Q: The target is a DNA cytosine methyltransferase from Bacilli, possibly a single domain of it: MIVNAVDLFCGVGGLTCGVQKTGINVIAGYDIAKECQYSYEYNNKARFIHKDIKEISDDEISALYPENTDIRLLMGCAPCQPFSAYSHRYKESETRKQKMDLLDYFGKQVELVQPEIVSMENVPQLRNDPVFEKFITLLKSNNYLLIGKSFMLQNMVFLKKEKDFYC

The starting antibody Fv, numbered sequentially along each chain, is: VH: EVQLVESGGGLVQPDGSLRLSCAVSGYTIRWYTQVNWIRQAPGKGLEWVASVMGYSVTYYNPSVKGRITISRDDSKNTFYLQMNSLRAEDTAVYYCARDDDDLSFIIFAVWGQGTLVTVSS VL: DIQLTQSPSSLSASVGDRVTITCRASQSISNDKGNSLNWYQQKPGKAPKLLIYAASSLQSGVPSRFSGSGSGTDFTLTISSLQPEDFATYYCQQGYSYPLTFGQGTKVEIK

Here is the predicted structure of the unmutated complex.
Amino acid sequence: MIVNAVDLFCGVGGLTCGVQKTGINVIAGYDIAKECQYSYEYNNKARFIHKDIKEISDDEISALYPENTDIRLLMGCAPCQPFSAYSHRYKESETRKQKMDLLDYFGKQVELVQPEIVSMENVPQLRNDPVFEKFITLLKSNNYLLIGKSFMLQNMVFLKKEKDFYC
Amino acid sequence: EVQLVESGGGLVQPDGSLRLSCAVSGYTIRWYTQVNWIRQAPGKGLEWVASVMGYSVTYYNPSVKGRITISRDDSKNTFYLQMNSLRAEDTAVYYCARDDDDLSFIIFAVWGQGTLVTVSS
Amino acid sequence: DIQLTQSPSSLSASVGDRVTITCRASQSISNDKGNSLNWYQQKPGKAPKLLIYAASSLQSGVPSRFSGSGSGTDFTLTISSLQPEDFATYYCQQGYSYPLTFGQGTKVEIK
């Protein structure tokens, strides 16, 4: 069984590195921060794609997975560090924008790609956020089931339910 | 300064088809943002028609289910209402309206100005 | 399906009057996340405009003479001192469950 992964918001490759230690092949990581490319590729032996995730075409990520892939993993971590001289500056509106951007752009790619497994790190506070509830509703409507959650790390794992065998 | 502008209304014969458009400006539509279509027959109240969230999560009023399809195209920042097998009772002004992402319940926070659909033999 | 019944269907009032409109839901539209009842104003030839959301929260840019209250099945819109621009039709709407529904409307006319 061949499991191949794509890492959105990959940064210097912390998530990619961890996933590869479990024996999963990470095909590529996306990040807008070009300066992450060297560290990502050196540490993980995986392709870095310098791109604004807003500009990813609808078919682009699906096309990255080899045809012999049995299980497609799509994973990502919310971007949480500004790149300006004001990096220690704390604004509630900026933190919420980053959470909304993760749920927006990552969720869109989940619906477009329809991966068998979804893994997310640094996911926003969960129970009472209407945006998060809409995200969960969208995943459930696409036949995803939450199978793993860590409150301390705000990590979530979803499995796409098998429907082809009910007929 | 979010704006929604409907277009594509007009005169159509019974059993005809029309495609309505809702173009959004001043706001980048988020994947989880719900957009809704509401109609109002002349001299009548408001009736919810359909909603879409994401690409495939759709809801329809039972009165129109099977005849109407709602969809979105993020590359054009536009939402569509495909209307088929039109009947006289479908004559109305059709509004698109956007939900508020920060609220748990569905509200119609921002409305377009509407487009008139007239079904007449 | 959740039906919303507004009362009255129409009313006549003078500028300066206190106006009260009620909306009754056929079943509860409240839960631990709040009250799913919204109020809209519509003038002839215009699109509806959101006034009140979540039963009692005032939409940005809406005058403070508008207020909302209620929970469960019974909700009220109040205009504390009616102004000339407030003569319009008012609708309640529930966003609790599909199909989404509106009240039949209340027309507020000048006396």

A: All structures and binding effects here are predicted from modelled interfaces, not measured.

Q: What does VH Y55F+D99R+L103I do to predicted affinity? VH Y55 contacts target K108, E111 and L112, VH D99 forms a salt bridge with target K134, and VH L103 hydrogen-bonds to that lysine through its backbone.

A: Predicted affinity falls sharply, and no reliable pose emerges. Putting arginine near target K134 may turn attraction into repulsion, though three simultaneous mutations obscure the cause. The starting design remains the parent.

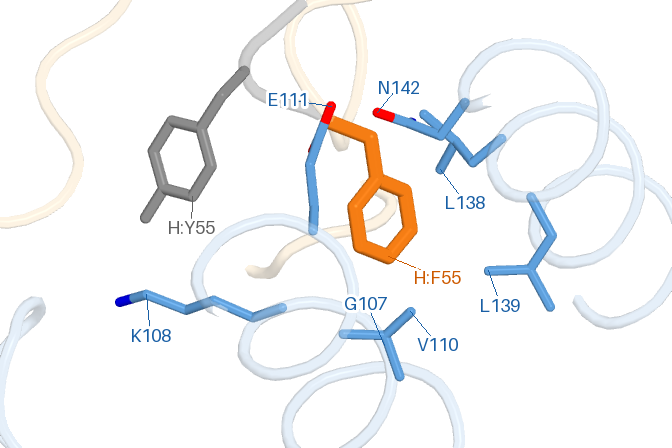
VH Y55F is overlaid on the parent's pose near target K108 and E111, with the old side chain gray, the new one orange and target residues blue. Each close-up shows one of several predicted models, with close polar atoms joined by dashes; the text counts only contacts that most of the models share.

Q: Is VH W31Y+Y32L+I106G beneficial, detrimental or neutral? In CDR-H1, VH W31 touches target D104, G107, K108, E111, F135 and L138, while VH Y32 rests on target L103, D104 and V131. VH I106 has no stable contact.

A: Beneficial, by prediction, so this candidate becomes the parent. VH Y31 keeps the hydrogen bond to target E111, and VH L32 reaches target K134, F135 and L138. VH G106 stays uninvolved, while VH F105 gains packing. Leucine may fit this largely hydrophobic patch better, but no mutation is isolated.

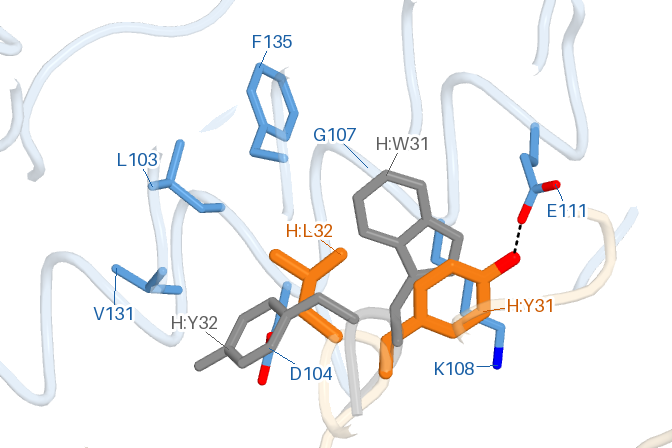
VH W31Y+Y32L is shown with target L103, D104, E111 and F135.

Q: What affinity change is expected for VH G54S+D101S? VH G54 grazes target E111, and VH D101 lies against target M100.

A: A large predicted decrease, with no dependable pose, so the parent stays. Such light contacts hardly explain it; perhaps CDR-H2 needs glycine's small size or backbone freedom.

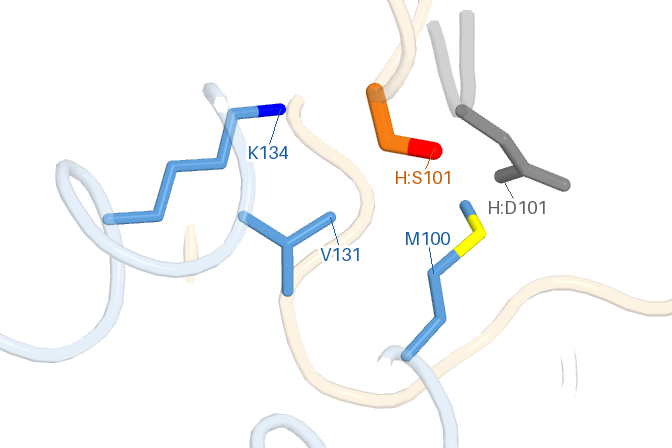
VH D101S is shown with target M100, V131 and K134.

Q: Is VH Y31D+S56Y predicted to bind more strongly? VH Y31 lies against target D104, G107, K108 and L138 and hydrogen-bonds to E111. VH S56 hydrogen-bonds to target E111 and N142.

A: No, it is predicted to bind far more weakly, and its placement is uncertain. Aspartate would bring negative charge between target D104 and E111, while tyrosine may be too bulky for the serine's site.

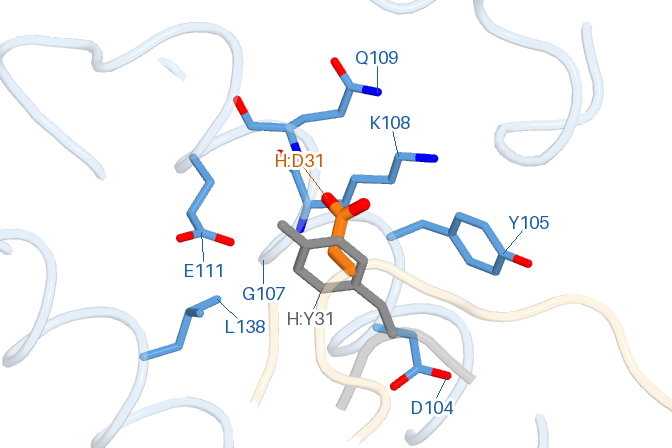
VH Y31D is overlaid on the parent's pose near target D104, K108 and E111.

Q: Is VH R30S+F105L expected to enhance or reduce affinity? VH R30 forms salt bridges with target D101 and D104 and touches M100. VH F105 sits against target E133, K134 and T137.

A: It is expected to reduce it. VH S30 only brushes target D104, while VH L105 still touches target K134 and T137. Losing the salt bridges is the likelier cost.

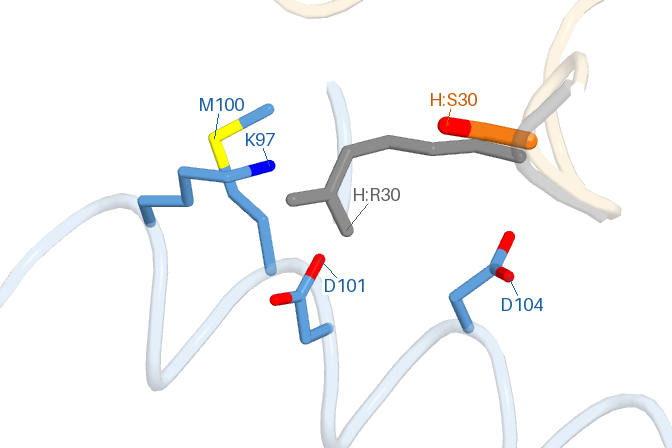
VH R30S is shown with target M100, D101 and D104.

Q: Which is predicted to bind more strongly, VH L32V+D102S or the parent? VH L32 nestles among target L103, D104, K134, F135 and L138, and VH D102 pairs with target R96.

A: The parent, by a wide predicted margin. VH V32 keeps a backbone hydrogen bond to target D104 but packs only against K134, and VH S102 loses the salt bridge. Valine is probably too short for the hydrophobic patch, though either loss could matter.

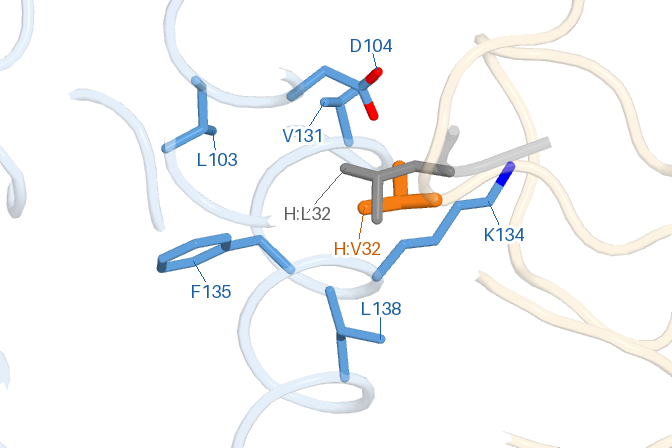
VH L32V is shown with target L103, F135 and L138.

Q: How does VH R30G+Y31L affect modelled affinity? VH R30 pairs with target D101 and D104, and VH Y31 runs along that helix to hydrogen-bond with target E111.

A: Computed affinity drops steeply. VH G30 makes no salt bridges, and VH L31 retains only packing on target K108 plus a backbone bond to D104. Framework residue VH D74 also loses its salt bridge to target K108. This acidic stretch seems to favor a positive charge beside an aromatic hydrogen-bond donor.

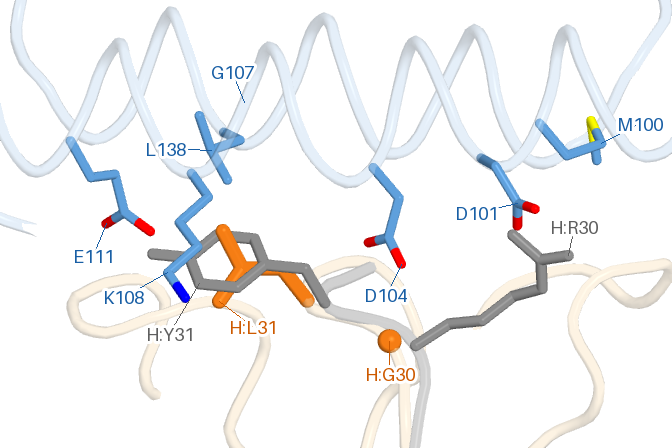
VH R30G+Y31L is shown with target D101, D104, K108 and E111.

Q: Which label fits VH S56T+F105I: beneficial, detrimental or neutral? VH S56 bonds to target E111 and N142, and VH F105 touches target E133, K134 and T137.

A: Neutral in the predictions, so the parent is kept. Threonine preserves the hydroxyl and its hydrogen bonds, while VH I105 touches only target K134. This suggests the phenylalanine's wider packing is dispensable.

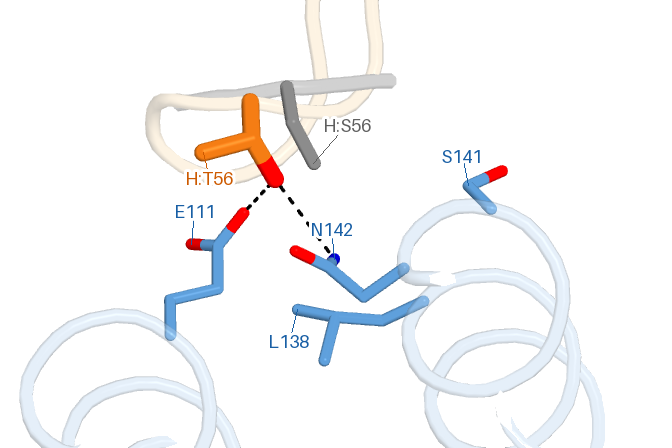
VH S56T is shown with target E111, S141 and N142.

Q: What change is expected from VH M53Y+F105K? VH M53 lies on target K134, T137 and L138, and VH F105 on target E133, K134 and T137.

A: A predicted increase in affinity, making this the new parent. VH Y53 packs against target K134 and hydrogen-bonds to its backbone, while VH K105 makes no lasting contact. VH L32 and S56 gain hydrogen bonds to target K134 and S141, respectively. These bonds may outweigh some lost packing and the lost VH D99 salt bridge, but the two mutations share the credit.

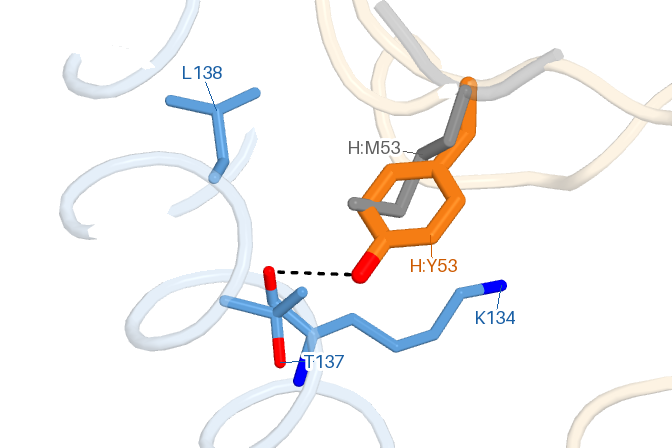
VH M53Y is shown with target K134, T137 and L138.

Q: Is VH Y53K+D101E predicted to be a stronger binder? VH Y53 holds target K134 through packing and a hydrogen bond, whereas VH D101 now just skims target M100.

A: No, it is predicted to be much weaker and finds no convincing pose. Lysine removes the ring and places a positive charge beside target K134, a plausible cause.

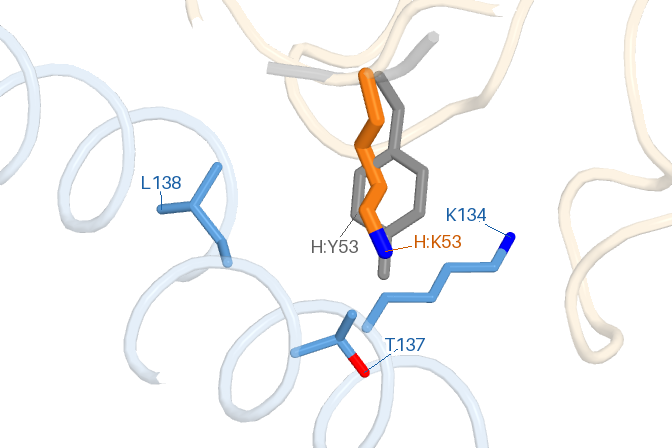
VH Y53K is shown with target K134, T137 and L138.

Q: Is VH L32W+S56G with VL K33Y expected to be enhancing or reducing? VH L32 packs against target L103, D104 and F135, VH S56 bonds to target E111, S141 and N142, and VL K33 pairs with target E133.

A: It is expected to be strongly reducing, and the modelled placement is unreliable. Tryptophan may overfill the leucine's site, while the other mutations remove a bonding hydroxyl and a salt bridge.

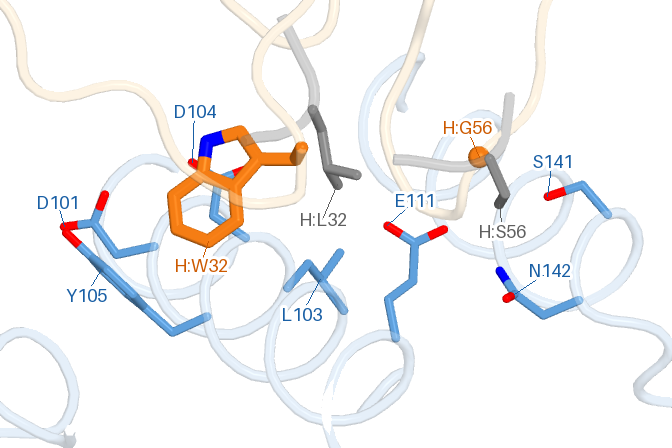
VH L32W+S56G is overlaid on the parent's pose near target L103, D104, E111 and N142.

Q: How does VH L32T+S104E rank against the parent? VH L32 contacts target L103, D104, K134 and F135, while VH S104 has no regular partner.

A: The parent is predicted to bind far more strongly. VH T32 touches only target D104, VH E104 grazes target P130, and several polar contacts elsewhere disappear. Short, polar threonine probably cannot replace leucine's hydrophobic packing.

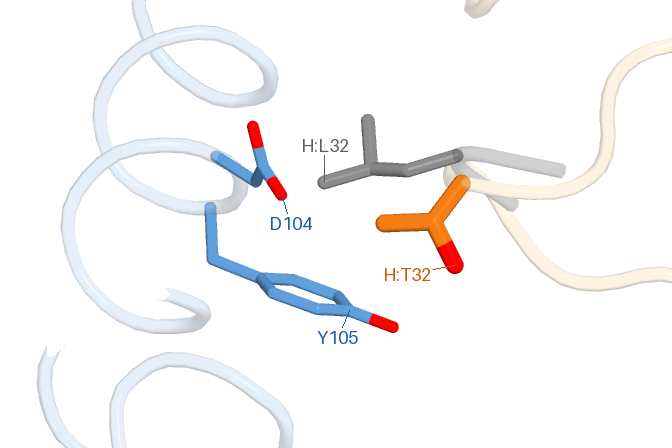
VH L32T is shown near target D104 and Y105, with the parent overlaid on the candidate's pose.

Q: What is the effect of VH Y55K+D101E? VH Y55 now contacts target E111 only through a backbone hydrogen bond, and VH D101 skims target M100.

A: Predicted affinity increases, and this candidate becomes the parent. Both positions keep the same contacts. VH Y31 gains a backbone bond to target D104, while VH R30 loses its salt bridge there. The contacts do not explain the gain, although lysine near target E111 may help electrostatically. Since VH D101E is tolerated here, VH Y53K looks the likelier problem in their earlier pairing.

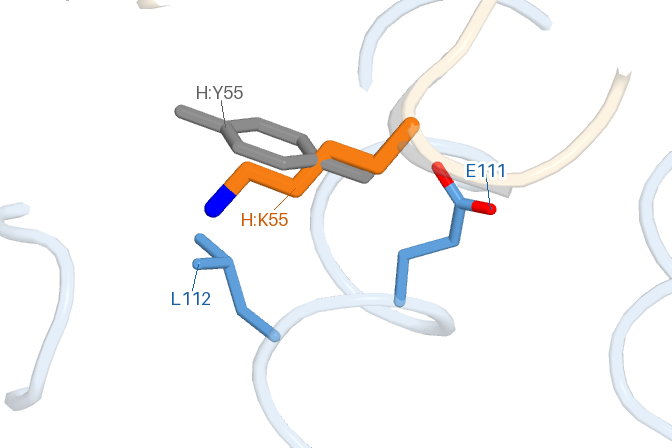
VH Y55K is shown with target E111 and L112.

Q: Is VH S56G with VL K33R beneficial, detrimental or neutral? VH S56 bonds to target E111, S141 and N142, and VL K33 forms a salt bridge with target E133.

A: Detrimental, according to the model. VL R33 preserves the salt bridge, but VH G56 keeps only the backbone bond to target E111. The missing hydroxyl probably accounts for the decline.

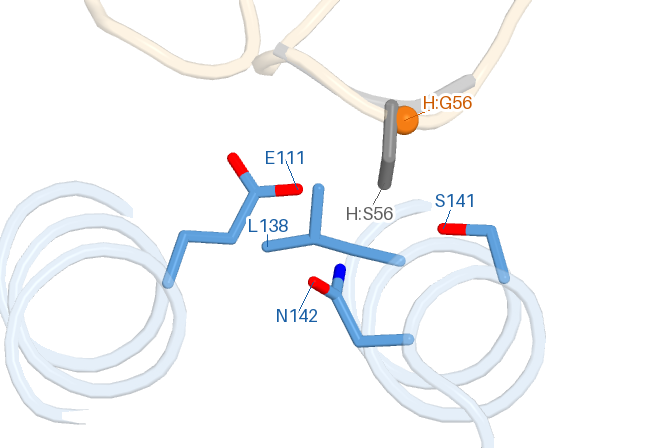
VH S56G is shown with target E111, S141 and N142.

Q: What affinity change is expected from VH R30K+E101V? VH R30 pairs with target D101, touches M100 and D104, and sits near the like-charged K97. VH E101 lightly meets target M100.

A: None to speak of is predicted, so the parent stands. VH K30 keeps the salt bridge, VH V101 packs against target M100, and VH D99 again pairs with target K134. Either positive side chain seems adequate at VH position 30.

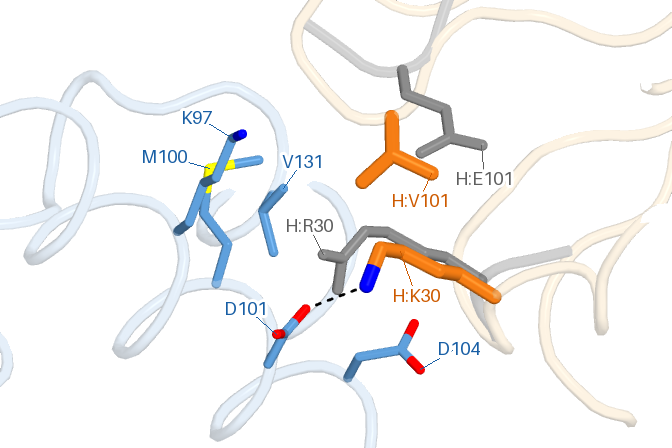
VH R30K+E101V is shown with target K97, M100, D101 and D104.

Q: Is VH Y31E+T33E+Q34N predicted to bind more strongly? VH Y31 contacts target D104, G107, K108, E111 and L138, while VH T33 and Q34 only brush target K134.

A: No, its predicted binding is far weaker, with no trustworthy pose. As with aspartate, glutamate at VH position 31 removes the ring and probably repels target D104 and E111, though the neighboring mutations may contribute.

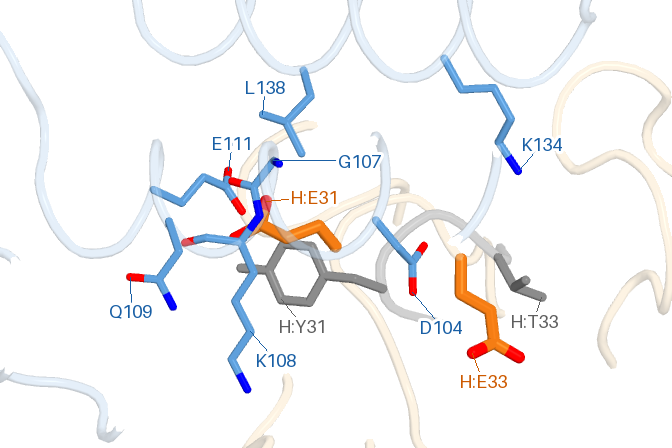
VH Y31E+T33E is overlaid on the parent's pose near target D104, E111 and K134.

Q: Would VH L32V+G54Q enhance or reduce predicted affinity? VH L32 packs against target L103, D104 and V131 and makes backbone bonds to D104 and K134. VH G54 grazes target E111 and L138.

A: It is expected to reduce it greatly, and no pose is well supported. Valine may again underfill the patch, and glutamine may crowd the glycine's site.

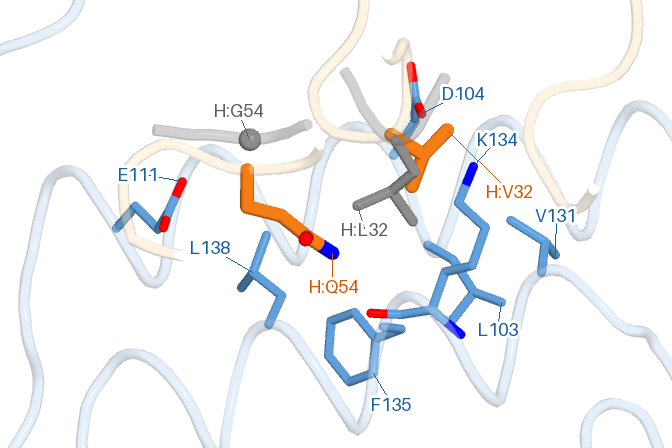
VH L32V+G54Q is overlaid on the parent's pose near target L103, E111, V131 and L138.

Q: Which design comes out best overall?

A: The one carrying VH W31Y+Y32L+M53Y+Y55K+D101E+F105K+I106G. It has a confidently modelled interface and is predicted to bind far better than the start.

Its sequence is: VH: EVQLVESGGGLVQPDGSLRLSCAVSGYTIRYLTQVNWIRQAPGKGLEWVASVYGKSVTYYNPSVKGRITISRDDSKNTFYLQMNSLRAEDTAVYYCARDDEDLSKGIFAVWGQGTLVTVSS VL: DIQLTQSPSSLSASVGDRVTITCRASQSISNDKGNSLNWYQQKPGKAPKLLIYAASSLQSGVPSRFSGSGSGTDFTLTISSLQPEDFATYYCQQGYSYPLTFGQGTKVEIK

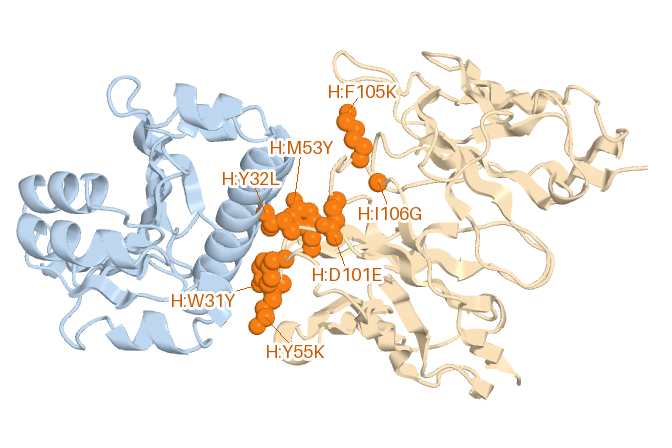
The final complex shows the target in pale blue, the binder in pale orange and side chains that differ from the start as orange spheres.

Q: What does this target want from a binder?

A: The predictions favor gripping its helices mainly through CDR-H1 and CDR-H2, though these lessons come from combined mutations. In VH, position 30 suits arginine or lysine facing target D101. Position 31 suits an aromatic donor such as tyrosine, reaching target E111, and position 32 suits leucine against target L103 and V131.

In CDR-H2, they favor tyrosine at 53 against target K134, glycine at 54, lysine at 55, and serine or threonine at 56 for target E111 and N142. VH D74, VH D102 and VL K33 supply salt bridges to target K108, R96 and E133, respectively. VH positions 101 and 105 are more forgiving.

The predictions argue against removing the charge at VH 30, placing acids or leucine at 31, shortening or greatly enlarging the leucine at 32, putting lysine at 53, enlarging 54, or using glycine or a bulky ring at 56.